Designing a minibinder against a SnoaL-like protein

How does a small helical protein cover a surface that is partly oily and partly polar? On this target, a SnoaL-like domain-containing protein from Bacillales, aromatic and aliphatic side chains lie among amides, hydroxyls and charges. A binder has to bury the first group while leaving the second with partners or access to water.

Target sequence: MHYEQALERYIKATNTHCFSEVEKVLHSEAVFWFTNRSCVTRKDIQTFFESAWEQIKEEVYGATEVKWMMTTEQAALCTYTYTYQGYQDGTFVSGKGRATNAFVLEKGEWKLIHEHLSAMPQVAGDKK

Starting binder, 79 residues: SPLIDRLIATMDFFVIIGDADQMVEAVEGFAELEKGASQEFKRETARRVREFVAENAQFLTDGQIDRVLTILRRHLESN

Modelled complex:
């Protein structure tokens, strides 16, 4: 299994909006870092994904500008611009940010072990 | 109020993922939907939203904070 398919499978799983599908591609020790919190238990991660799908109906998560930073036979790390779109209370919304994903090869399958999301850089400037 | 609780949850979600511009848009959309609400409801909305912004200020730009506060001022002055 080629490491590039790991990200594709993760994105496909996320877009099912079903945590049991995402769970299939998560490492048992996976940790997610967000702007103001960590998801360190499986329940934390599940709650985050289910909240995202509740907040943004018909969400489509994507990756652009993917860069593989380190690839070995057993580990791969990439950065990308994540994108999302969908509907919040019936209104179309979309946005983007930065993602780091780390994958490990476990029993012939690539599993996500870490995700870090952060904001796109902002120009300083709407000060009053 | 369940409506204000939902707004705060939406704001929190967008800060978590690092999209505070979308958080500001959520506040604006809420204020428009509730423009006909009582002044008591609008004051409670403003109180809750200001509290959220203060608690999360380190994750927001000055411009994002100013946009939220401007929305709240207009909301309180409507009707």
């Amino acid at each position: 299994m080629h490491y590039e398919q790991a990200l594709e499978r993760y994105i496909k799983a996320t877009n099912t909006h079903c945590f049991s599908e995402v769970e299939k591609v998560l490492h048992s020790e996976a940790v997610f870092w967000f702007t103001n919190r960590s998801c360190v238990t499986r329940k934390d991660i599940q709650t985050f994904f289910e909240s995202a799908w509740e907040q943004i109906k018909e969400e489509v998560y994507g990756a652009t500008e993917v860069k593989w930073m380190m690839t070995t036979e057993q580990a791969a790390l990439c950065t990308y611009t994540y994108t999302y779109q969908g509907y919040q209370d019936g209104t179309f919304v979309s946005g983007k940010g930065r993602a780091t994903n780390a994958f490990v090869l476990e029993k012939g399958e690539w599993k996500l072990i870490h995700e870090h999301l952060s904001a796109m850089p902002q120009v300083a400037g709407d000060k009053k | 109020s369940p409506l204000i609780d939902r707004l705060i949850a939406t704001m929190d979600f967008f800060v978590i993922i690092g999209d505070a511009d979308q958080m500001v848009e959520a506040v604006e959309g809420f204020a428009e939907l509730e423009k006909g609400a009582s002044q008591e409801f609008k004051r409670e909305t403003a109180r809750r939203v200001r509290e959220f912004v203060a608690e999360n200020a380190q994750f927001l730009t000055d411009g994002q904070i100013d946009r939220v506060l401007t929305i709240l001022r207009r909301h309180l002055e409507s009707n």

All structures and mutation effects described here come from computation, and none from experiment.

The starting binder leans mainly on its first helix, where Phe13, Phe14, Ile16 and Ile17 meet a target patch that includes Phe48, Ile56 and Tyr84. Binder Arg6 and Asp12 form salt bridges with target Asp89 and Arg37. Each variant carries mutations in the binder and is compared with the template, the best design so far.

What happens with Ile16Met in helix 1 and Phe59Tyr in a loop? Predicted binding is essentially unchanged, and the template stays. Methionine covers the same target residues as isoleucine, Phe34, Arg37 and Phe48, and its backbone bonds to Asn36 as well as Thr35. The tyrosine keeps target Asn36 but lets go of Thr35, while binder Ile17 loses target Phe48. Small gains and losses may cancel.

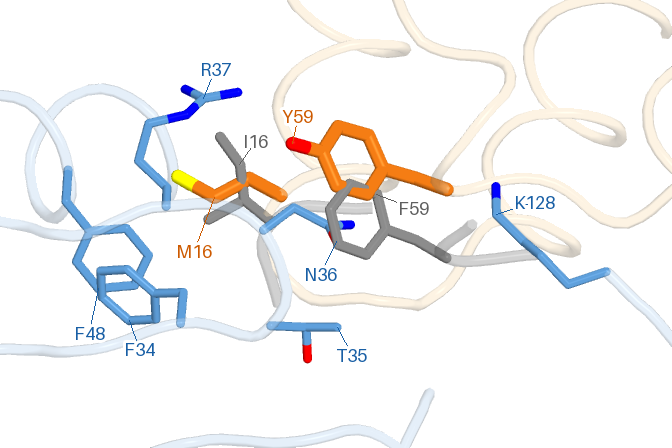
Ile16Met and Phe59Tyr, with old side chains in gray, new ones in orange, and target residues including Phe34, Asn36 and Phe48 in blue. Here and below, any dashes link polar atoms that lie close in one sampled model; only those that persist from model to model count as bonds in the text.

Can the loop after helix 1 take Gly18Phe? Predicted binding is far weaker. The glycine makes a backbone hydrogen bond to target Thr35, whereas the variant cannot be placed reliably on the target. A ring may need more room than exists here, or the loop may depend on glycine's flexibility.

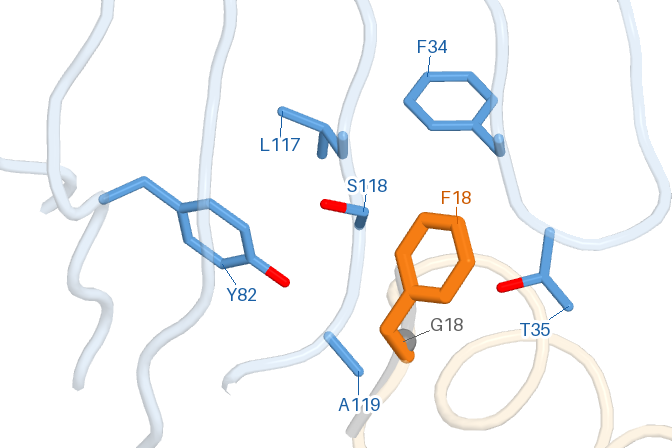
Gly18Phe with target Phe34, Thr35, Tyr82 and Leu117 to Ala119.

How do Phe13Leu and Phe14Lys fare together in helix 1? The variant ranks lower. In the template, Phe13 lies against target Ala52, Gln55 and Ile56, and Phe14 against Ile56 and Tyr84. The new contacts are uncertain, but removing two rings and bringing a charge to a largely nonpolar patch plausibly costs packing.

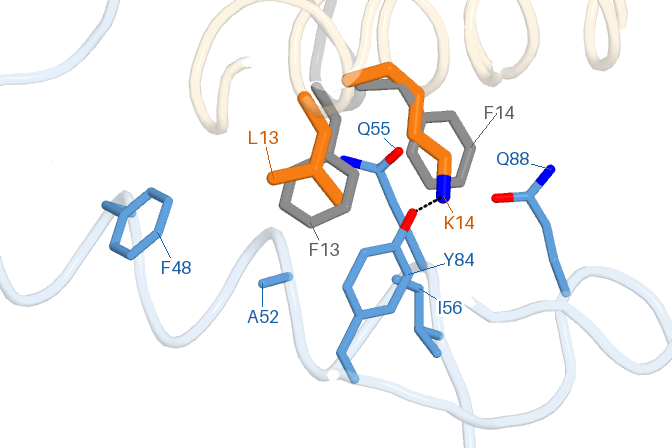
Phe13Leu and Phe14Lys with target residues including Ala52, Gln55, Ile56 and Tyr84.

What about Phe14Asn alone? It is predicted to impair binding. No dependable bound arrangement emerges, although a short polar amide seems a poor substitute for a ring resting on target Ile56 and Tyr84.

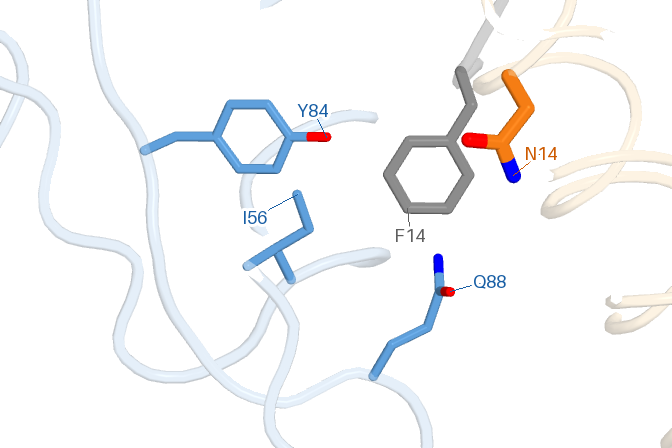
Phe14Asn with target Ile56, Tyr84 and Gln88.

How does helix 1 respond to Arg6Gln with Phe14Ile? Predicted binding is greatly reduced, and the binder's placement is unresolved. Neutral glutamine cannot reproduce the salt bridge to target Asp89, and isoleucine, though hydrophobic, lacks the flat face that phenylalanine offers target Tyr84. Either change could be responsible.

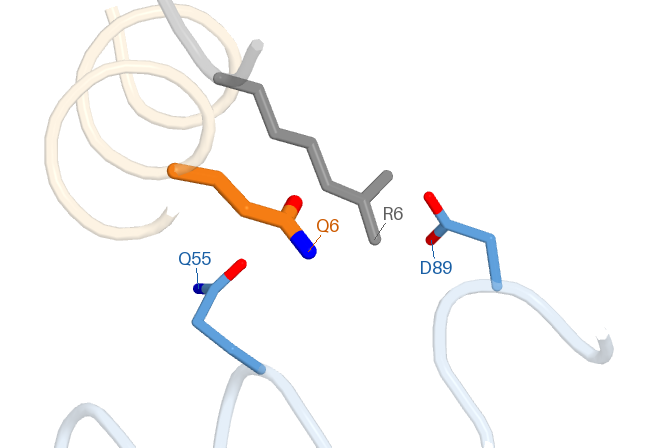
Arg6Gln with target Gln55 and Asp89.

What does Gly29Arg do in helix 2? Predicted binding is stronger, and this variant becomes the template. The glycine has no lasting contact with the target, while arginine reaches across to hydrogen-bond with Gln88 and rest against Thr91. Elsewhere, binder Ala9 picks up target Gln55, while binder Phe14 and Gln22 lose their packing with Ile56 and Val93. The added reach appears to outweigh those losses, and replacing glycine may also steady the helix.

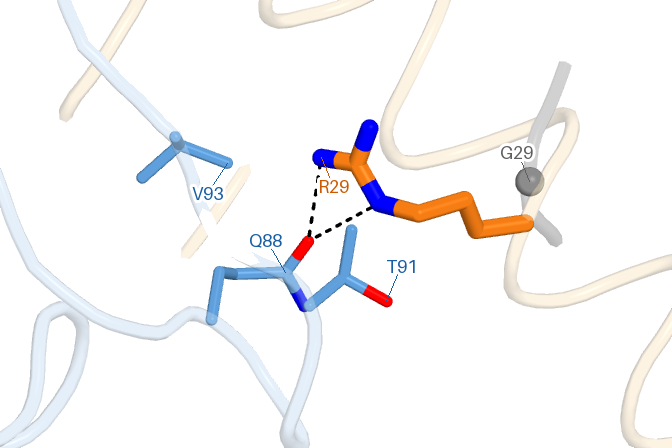
Gly29Arg with target Gln88, Thr91 and Val93.

With Arg29 in place, what is the effect of Gly18Val? The calculation strongly disfavors it. In this template the loop glycine only grazes target Thr35, Asn36 and Ala119, and the valine variant has no trustworthy bound position. Such light contact may mark a gap too narrow for a branched side chain.

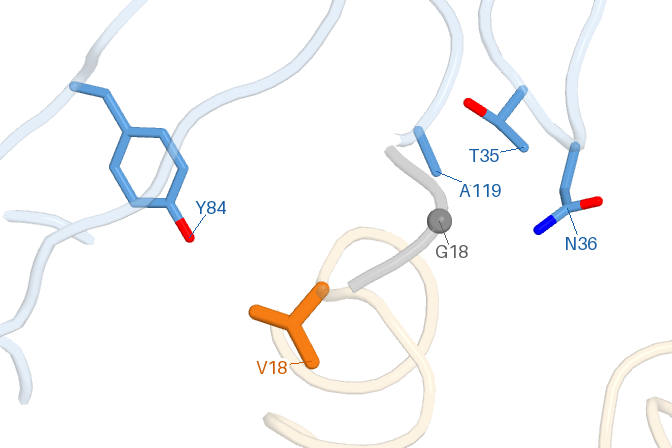
Gly18Val laid onto the earlier design's pose, with target Thr35, Asn36, Tyr84 and Ala119.

And Gly18Ile? It too ranks far lower, with no clear placement. Isoleucine branches next to the backbone just as valine does, so it probably meets the same crowding near target Thr35 and Ala119, or strains the loop in the same way.

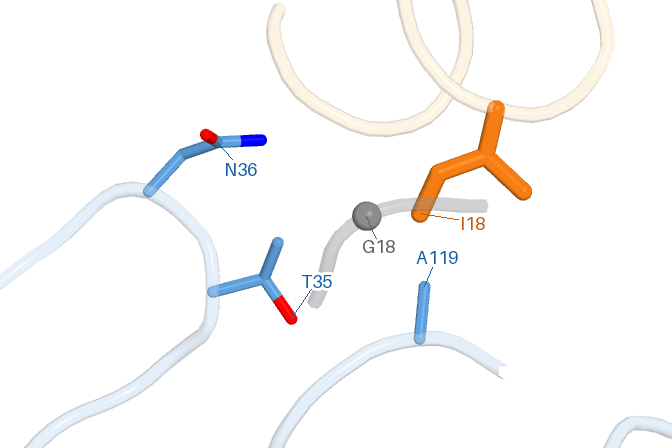
Gly18Ile laid onto the earlier design's pose, with target Thr35, Asn36 and Ala119.

What follows from combining Gly18Leu with Arg29Ser? Predicted binding is much weaker, and the new contacts cannot be assigned with confidence. Serine is probably too short to replace arginine at target Gln88 and Thr91. The two effects cannot be separated, but the result fits the other replacements of binder Gly18.

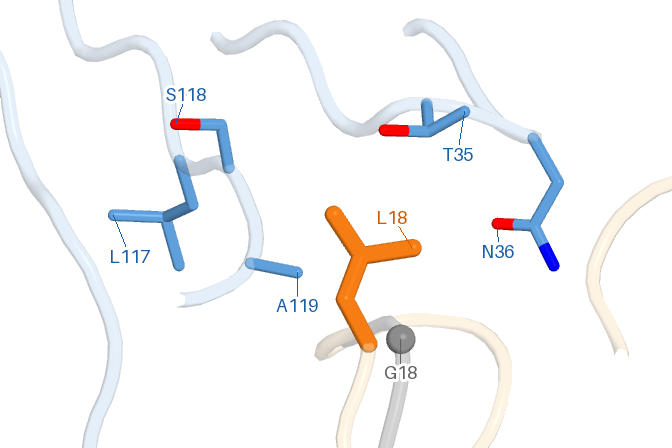
Gly18Leu with target Thr35, Asn36 and Leu117 to Ala119.

How does Leu33Arg fare, one turn along helix 2 from Arg29? It is predicted to improve binding and joins the template. Leucine makes no consistent contact, whereas arginine forms a salt bridge with target Asp89, an acidic loop residue that suits a long, positive side chain. Binder Phe13 gains packing with target Gln55 as Ala9 loses it, and binder Phe14 and Gln22 recover Ile56 and Val93. The new charge pair is the likeliest source of the gain.

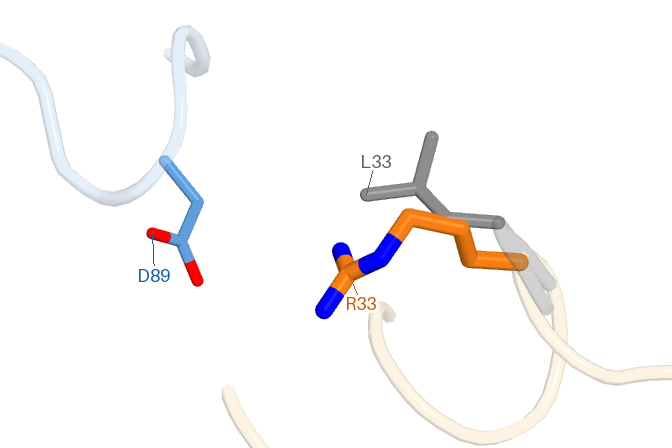
Leu33Arg with target Asp89.

What if Ile16Ala is paired with Phe59Asn? The variant ranks higher, and both mutations are carried forward. Alanine still touches target Arg37 and Phe48 but gives up Phe34, and its backbone hydrogen bonding moves from Thr35 to Asn36. The new asparagine keeps only target Asn36 of the phenylalanine's partners, and binder Phe14 loses target Ile56. These contacts do not explain the gain, and neither mutation can claim it alone.

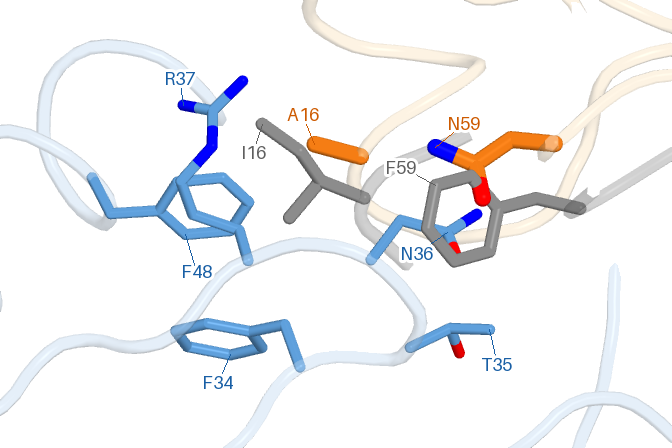
Ile16Ala and Phe59Asn with target Phe34 to Arg37 and Phe48.

Does Ala9Gly in helix 1 make a difference? Predicted binding is about the same, so alanine stays. Both residues merely brush target Gln55. Binder Arg6 adds a hydrogen bond to the backbone of target Glu54, and Phe14 regains target Ile56, with no evident net benefit.

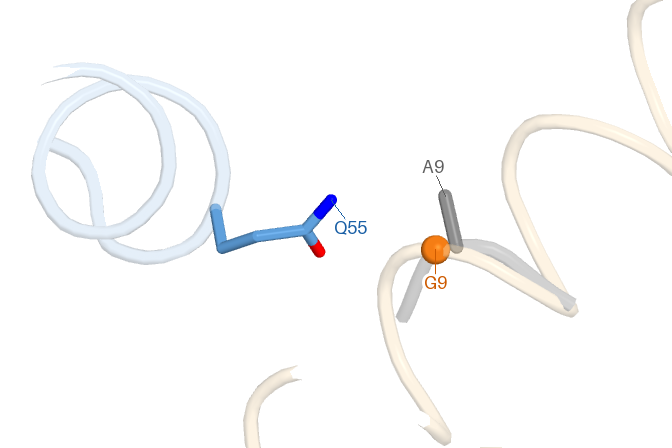
Ala9Gly with target Gln55.

What about a larger side chain there, with Ala9Leu? This variant ranks level with the template and is not adopted. Leucine makes the same glancing contact with target Gln55, and binder Phe14 again picks up target Ile56. Position 9 seems to lie at the rim, where size matters little.

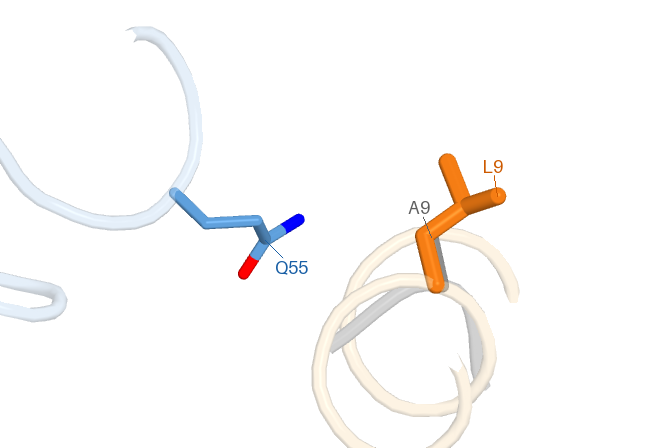
Ala9Leu with target Gln55.

How do Phe14Ile and Ala16Leu work together? Predicted binding is sharply reduced. Phe14, which in this template rests on target Gln88, gives way to an isoleucine that scarcely reaches Tyr84. Leu16 packs against target Phe34, Arg37 and Phe48, much as the original isoleucine does, and nearby backbone bonds to Thr35 and Asn36 rearrange. Losing the ring is a reasonable suspect, given the other variants at position 14, but the leucine may contribute.

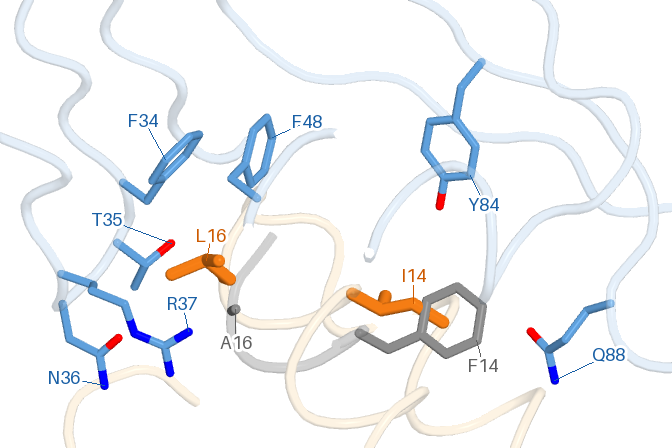
Ala16Leu and Phe14Ile with target residues including Phe34, Arg37, Phe48, Tyr84 and Gln88.

What comes of Val15Asn in helix 1 with Ala26Asn in helix 2? The pair is heavily disfavored by the calculation. Position 15 keeps its backbone bond to target Asn36, and Asn26 turns a faint contact with target Gln88 into a hydrogen bond. However, binder Thr10 comes away from Gln88, and binder Gln22 loses both target Val93 and the backbone of Ser94. The new bond may come at the expense of its neighbors, and amides are costly to take out of water.

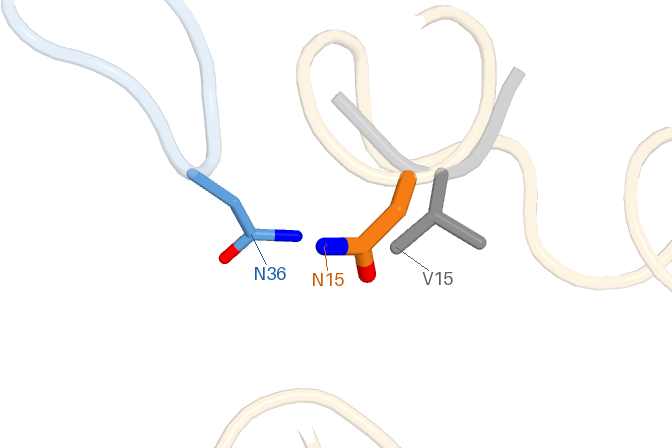
Val15Asn with target Asn36.

Where do Ala9Pro and Phe13His leave helix 1? Predicted binding is improved, giving a new template. Proline packs against target Gln55, which alanine hardly reaches. Histidine gives up Gln55 but keeps the phenylalanine's contacts with target Phe48, Ala52 and Ile56, suggesting that a smaller, more polar ring fits. Binder Arg6 settles against target Asp89, Phe14 trades target Gln88 for Ile56, and backbone bonding at binder positions 15 and 16 shifts from target Asn36 to Thr35. The helix may seat better overall, though the share due to each mutation is unknown.

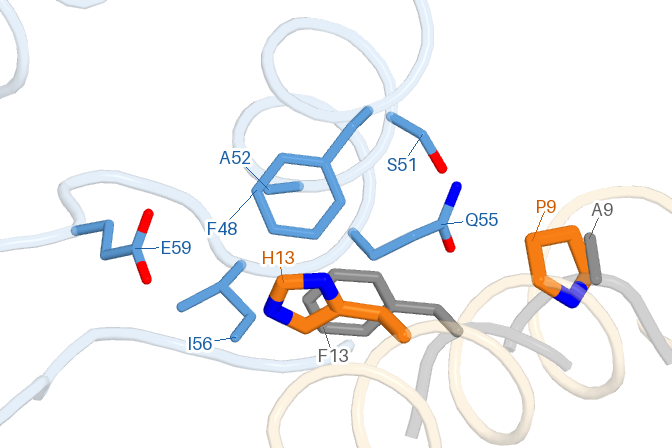
Phe13His and Ala9Pro with target residues including Phe48, Ala52, Gln55 and Ile56.

What does His13Leu do on this template? Predicted binding is weaker, so histidine stays. Leucine touches the same target residues and adds Gln55, so local contacts do not account for the drop. Farther away, binder Arg6 and Arg33 both lose packing with target Asp89, and Arg33 loses its hydrogen bond to that residue's backbone. A ring at position 13 may help hold the binder at an angle that suits these arginines.

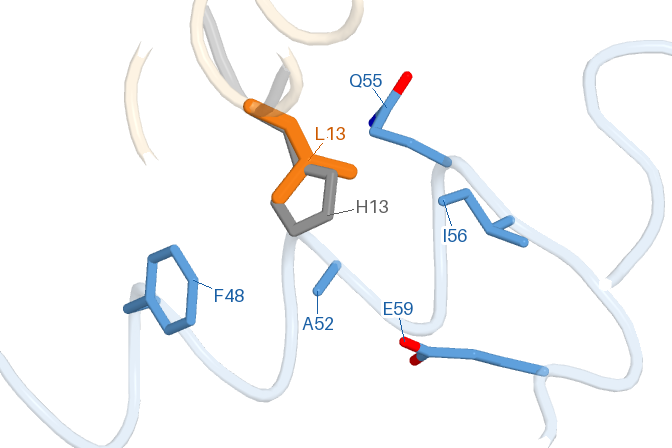
His13Leu with target Phe48, Ala52, Gln55, Ile56 and Glu59.

How does Asp19Glu, in the loop after helix 1, fare alongside Arg29Leu? The variant ranks far lower and is set aside. In the template, Asp19 hydrogen-bonds to and lies against target Tyr84, while Arg29 engages target Gln88 and Thr91. Neither replacement holds a stable contact, and the binder sits differently on the target. Glutamate keeps the charge but may overshoot the tyrosine, and leucine's side chain cannot form a hydrogen bond.

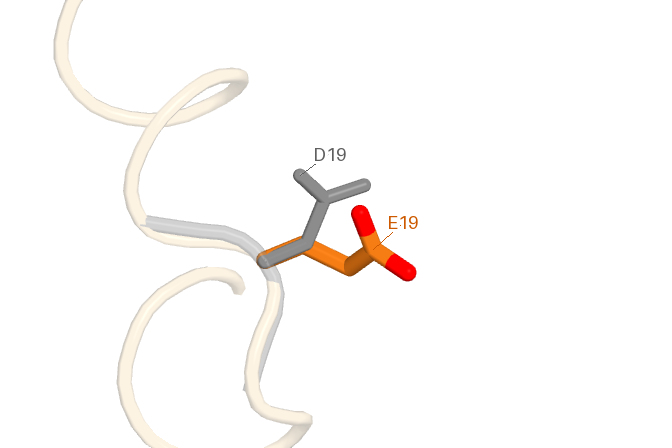
Asp19Glu, with the old binder laid onto the new pose.

The best design overall carries Ala9Pro, Phe13His, Ile16Ala, Gly29Arg, Leu33Arg and Phe59Asn. It ranks far above the start, and its interface is predicted with confidence.

Final sequence: SPLIDRLIPTMDHFVAIGDADQMVEAVERFAEREKGASQEFKRETARRVREFVAENAQNLTDGQIDRVLTILRRHLESN

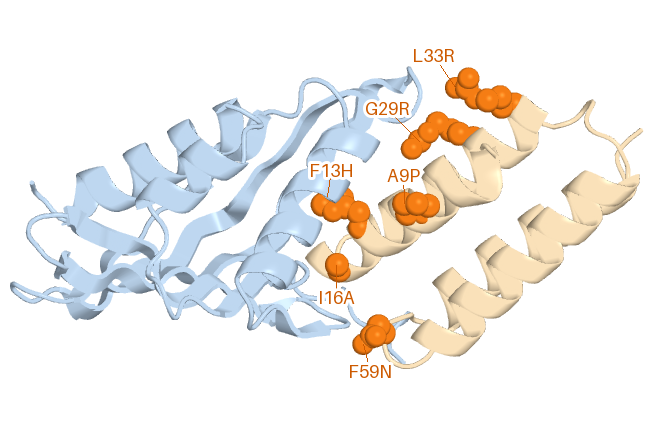
The whole final complex, with the target in pale blue, the binder in pale orange, and side chains that differ from the start as orange spheres.

For this target, the predictions favor a binder whose first helix covers the hydrophobic patch. They prefer a ring at position 13, against target Phe48, Ala52 and Ile56, and phenylalanine at 14, against Ile56 and Tyr84. Binder Ile17, never varied, fills out this core at target Phe48, Tyr82, Tyr84 and Leu117. Alanine suffices at 16 when paired with Asn59, and the backbone at 15 and 16 bonds to target Thr35. Position 9 accepts several shapes, including proline.

Around that core, the calculation favors arginines at 29 and 33, reaching target Gln88, Thr91 and Asp89. The best design also keeps the polar links from binder Arg6, Thr10, Asp12, Asp19 and Gln22 to target Asp89, Gln55, Arg37, Tyr84 and Ser94, respectively. The clearest things to avoid are a bulky residue in place of Gly18 and the loss of Phe14. Asparagines at 15 and 26, and glutamate at 19 with leucine at 29, are also disfavored, though they were tried only as pairs.